# Changes to a nanobody against an Arsenicicoccus FeoA domain-containing protein

Target, the FeoA domain-containing protein from Arsenicicoccus: MPSLEDRVPLGSAPLRAPARVVEVVAAAAPRRRLAELGLRPGAVVQARSRTSGGGRVVAVDGSRIALDRATVSGLIVELADAELADVELTDVEGSAR

Starting nanobody, numbered sequentially along the chain: QVKLEESGGGLVQAGRSLRLSCAASEHFDGLIWMGWFRQAPGKERESVAVIMTASGKTSYADSVKGRFTISRDNAKKTLYLQMNSLKPEDTAVYYCAAASYEDPDEESWGQGTQVTVSS

Every structure and effect on binding described here was computed rather than measured.

## S55→G/S59→D/D105→T

The first candidate, S55→G/S59→D/D105→T, was predicted to be tolerated, and the starting design remained the running best. Binder positions 59 and 105 lost hydrogen bonds to target A80 and S12, while G55 held target D6 through its backbone. New packing by binder M52 and K57 may have compensated.

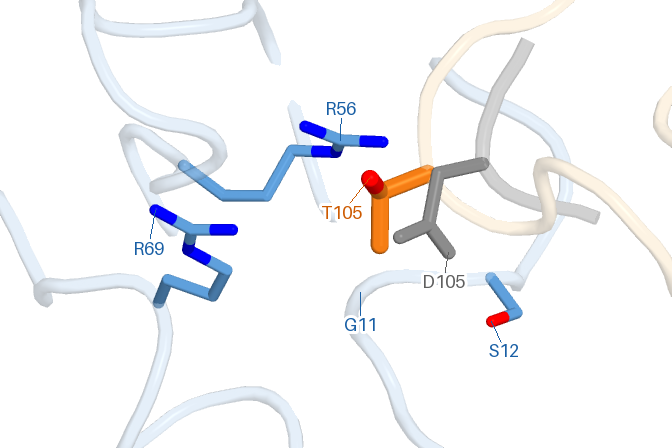
D105→T near target S12 and R56, with the old side chain gray, the new one orange and target residues blue. The close-ups each come from a single predicted structure, whose polar contacts are dashed; the description keeps to bonds found in a majority of the models.

## K57→R/T58→V

K57→R/T58→V, in CDR2, was predicted to be advantageous and became the running best. The pose shifted, and position 57 traded a salt bridge with target E78 for one with D6. Where threonine had made no stable contact, V58 packed against target E83 and A85. Binder V58 and G56 also formed backbone hydrogen bonds with those residues, a strand-like pairing that plausibly steadied the loop.

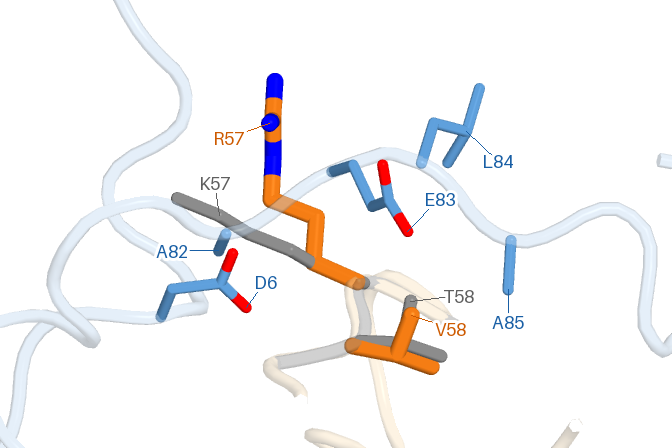
K57→R/T58→V near target D6, E83 and A85, with the old binder superimposed on the new pose.

## W33→Y/V50→I/S55→Y/E107→D

W33→Y/V50→I/S55→Y/E107→D was predicted to be severely damaging. No reliable pose emerged, leaving only the old contacts as clues. Binder W33 and V50 had lain against target P14, S55 had hydrogen-bonded to target D6, and E107 had paired with target R50, which a shorter aspartate might struggle to reach.

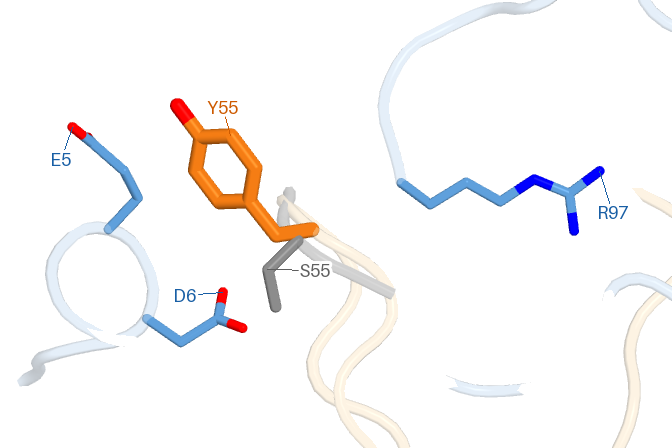
S55→Y near target E5 and D6.

## W33→V/R57→L/D105→R

Heavy damage was also predicted for W33→V/R57→L/D105→R, which could not be placed with confidence. Valine probably could not cover target A13 and P14 as tryptophan had, and leucine had no charge for target D6. R105 may also have been repelled by target R50 and R56.

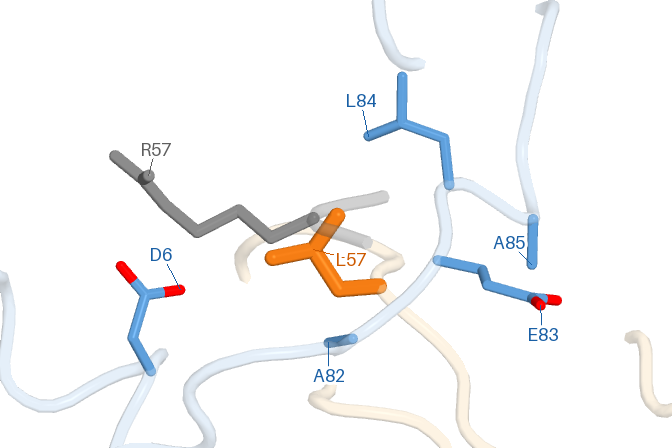
R57→L near target D6, A82 and E83.

## G56→L/S59→L/E107→K

G56→L/S59→L/E107→K was predicted to be strongly damaging and gave no trustworthy complex. Lysine reversed the charge facing target R50, a likely penalty. The leucines might also have crowded CDR2 where glycine had met target A85 and serine had met target L79.

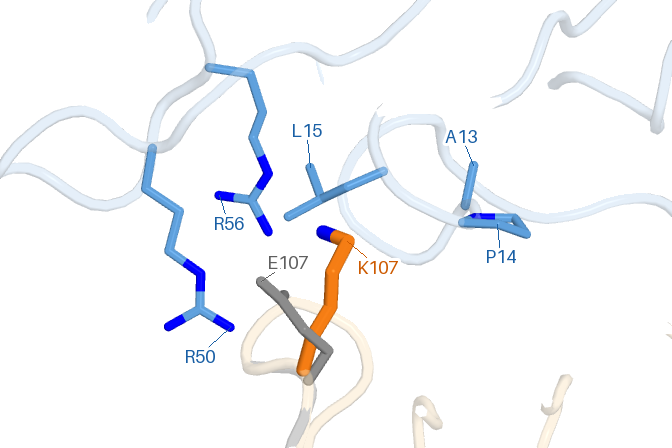
E107→K near target L15 and R50, with the variant superimposed on the earlier pose.

## A54→W/G56→A/R57→N

The prediction for A54→W/G56→A/R57→N was damaging. Binder W54 and A56 preserved the contacts with target E5 and A85. However, N57 replaced the salt bridge to target D6 with a hydrogen bond, and positions 57 and 58 stopped packing against target E83, which may explain the decline.

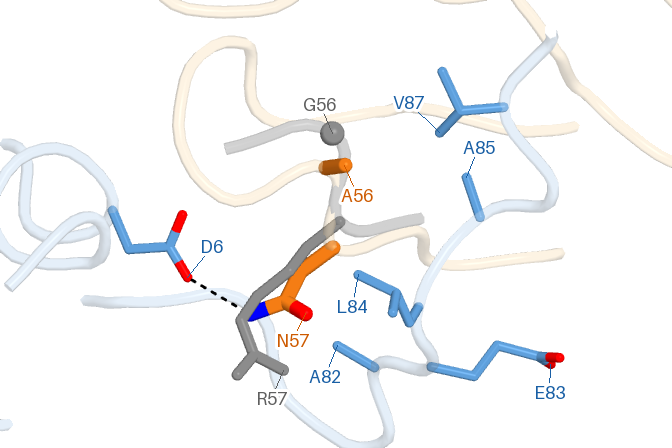
G56→A/R57→N near target D6, A82 and A85.

## D29→S/S55→R/S59→N/D105→L

Predicted to be advantageous, D29→S/S55→R/S59→N/D105→L was carried forward. Binder R55 turned a hydrogen bond with target D6 into a salt bridge. N59 added packing against target P18 and a hydrogen bond to the A80 backbone. L105 settled against target G11, keeping its backbone bond to R56 but not R50. Position 29 made no lasting contact. Better charge pairing and packing probably helped, though no change was isolated.

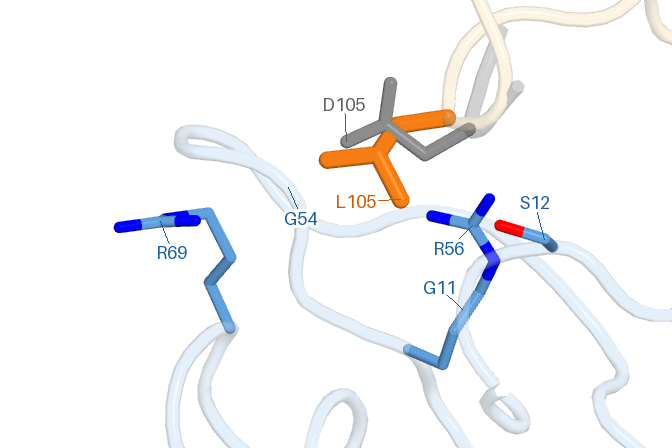
D105→L near target G11, R56 and R69.

## G30→S/A54→S

G30→S/A54→S was predicted to be tolerated and was not kept. Binder position 30 stayed off the interface, and S54, like alanine, only grazed target E5 and D6. A salt bridge between binder E46 and target R48 disappeared without evident cost.

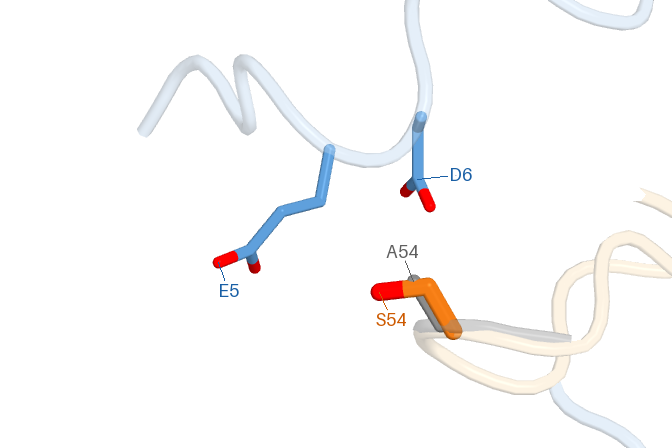
A54→S near target E5 and D6.

## R57→N/V58→N/N59→G

R57→N/V58→N/N59→G came out as severely damaging in the prediction. Binder N57 engaged target D6 instead of A82. N58 retained the backbone bond to target E83 but lost the packing against A85, while G59 gave up target P18 and A80 and scarcely reached L79. Backbone pairing apparently needed support from side chains.

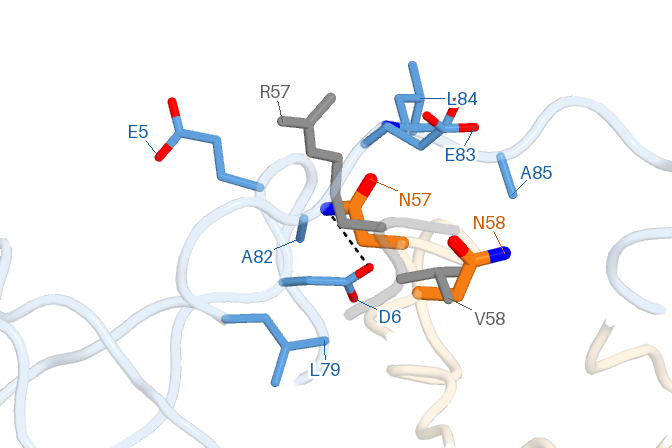
R57→N/V58→N near target D6, A82, E83 and A85.

## A54→S/E102→S

With A54→S/E102→S predicted to be tolerated, the running best stood. This time binder S54 hydrogen-bonded to target D6, without clear benefit. Neither side chain at 102 engaged the target consistently.

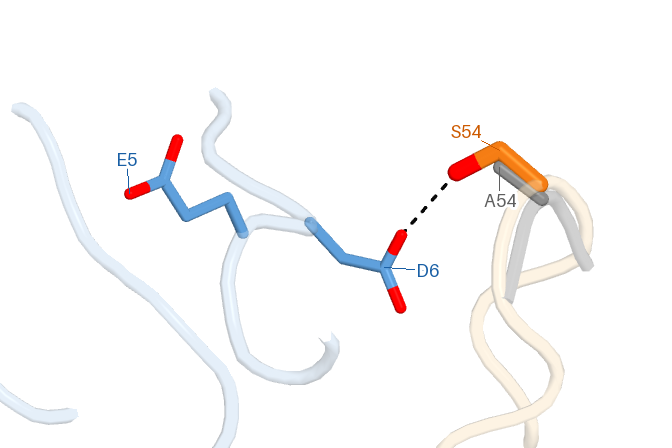
A54→S beside target E5 and D6.

## A54→P/E107→Y

A54→P/E107→Y was predicted to be highly damaging, and its placement was uncertain. Tyrosine could not reproduce glutamate's salt bridge to target R50, and proline may have distorted CDR2 beside target D6. Either could have been responsible.

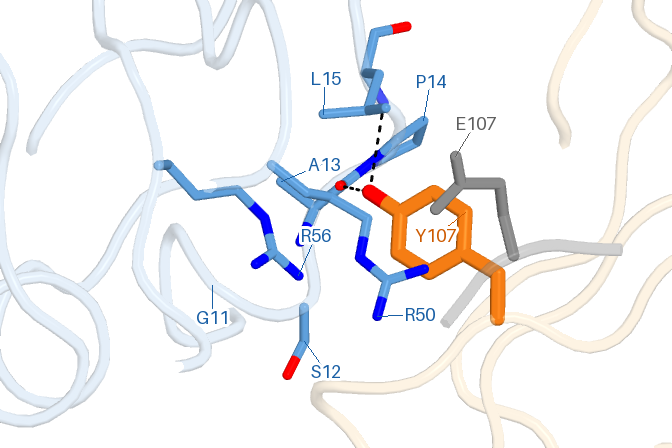
E107→Y near target L15, R50 and R56.

## V58→T/N59→R/L105→I/E106→V

Severe damage was predicted for V58→T/N59→R/L105→I/E106→V. In a shifted pose, binder T58 lost target E83 and A85, and R59 kept the bond to target A80 but left P18 and L79. I105 packed against target R69 rather than G11, and position 106 remained marginal. A new salt bridge from binder E107 to target R56 seemingly could not offset the loosened CDR2.

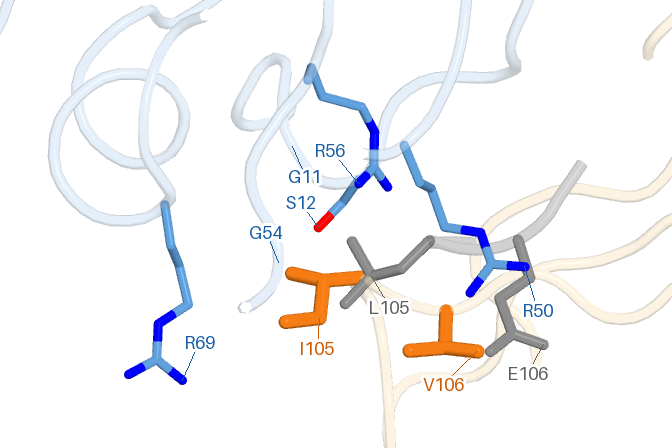
L105→I/E106→V near target G11, R50, R56 and R69.

## G30→S/T53→V

G30→S/T53→V was predicted to be tolerated but was not adopted. Neither binder position made steady contact before or after, consistent with the neutral result.

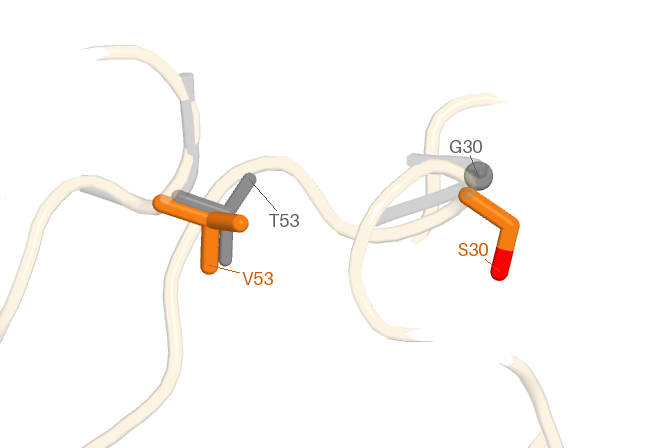
G30→S/T53→V, with no target residue close enough to draw.

## W33→L/R55→F/R57→S/P104→T

W33→L/R55→F/R57→S/P104→T was predicted to be very damaging, with no dependable pose. It removed the tryptophan lying against target A13 and P14, along with the arginines bonded to target D6 and A82. Those losses seemed likelier causes than replacing binder P104, which had only brushed target G11 and S12.

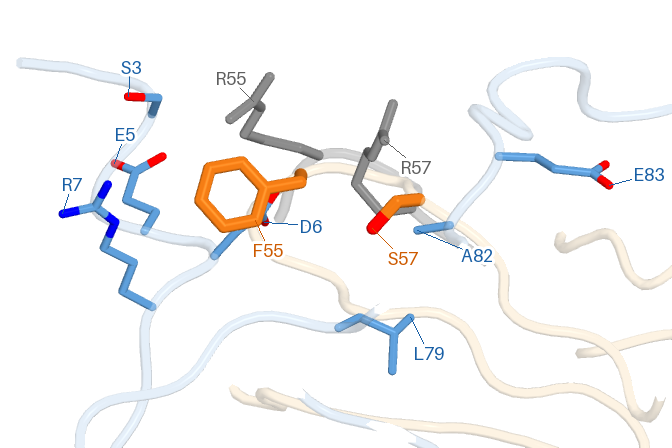
R55→F/R57→S near target S3, D6 and A82, with the variant superimposed on the earlier pose.

## T53→V/A54→S/A99→I

T53→V/A54→S/A99→I was predicted to be advantageous and became the running best. Binder I99 came within grazing distance of target G11 and S12, while V53 and S54 made little or no contact. Binder R57 gained a salt bridge to target E5, and binder E46 lost its bridge to target R48. The first two changes had appeared in neutral candidates, pointing to I99 or the combination, although their own contacts explained little.

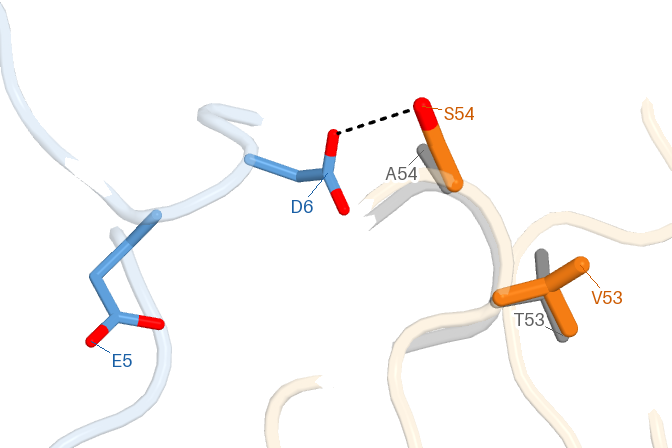
T53→V/A54→S with target E5 and D6.

## F28→L/G30→S/S54→N

An advantage was predicted for F28→L/G30→S/S54→N, and it was kept. Binder N54 packed against and hydrogen-bonded to target D6, which serine had only skimmed, perhaps reflecting the amide's longer reach. L28 and S30 made no steady contact, but nearby W33 gained a hydrogen bond to the backbone of target A13, so CDR1 may have contributed too.

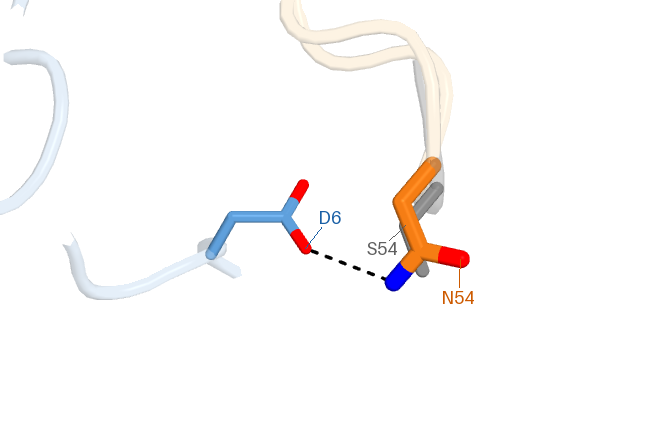
S54→N beside target D6.

## The final design and what the predictions favored

That candidate was the overall best, predicted to be far better than the start. It carried F28→L/D29→S/G30→S/T53→V/A54→N/S55→R/K57→R/T58→V/S59→N/A99→I/D105→L.

Final sequence: QVKLEESGGGLVQAGRSLRLSCAASEHLSSLIWMGWFRQAPGKERESVAVIMVNRGRVNYADSVKGRFTISRDNAKKTLYLQMNSLKPEDTAVYYCAAISYEDPLEESWGQGTQVTVSS

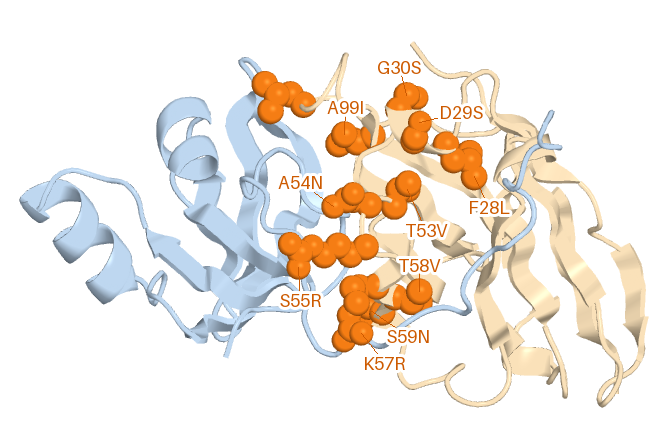
The final complex, with the target pale blue, the binder pale orange and side chains that differ from the start as orange spheres.

The predictions favored a CDR2 offering positive charge and hydrogen bonds to target E5 and D6, through arginines at 55 and 57 and asparagine at 54. Binder G56 and V58 paired with the backbone of target A85 and E83, N59 fitted against target P18 and L79, and the nonpolar V50 and M52 covered target P14 and L79.

Elsewhere, the favored binder kept the broad ring of W33 against target A13 and P14, with aliphatic I99 and L105 beside target S12 and G11. Acidic side chains met the target's arginines: binder E107 paired with R50, and framework E44 with R16, R48 and R64.

The predictions disfavored every candidate that replaced binder W33, G56 or E107, removed the charge of R57, or exchanged V58 for a polar residue. Those changes always came with others, so their individual costs remained uncertain.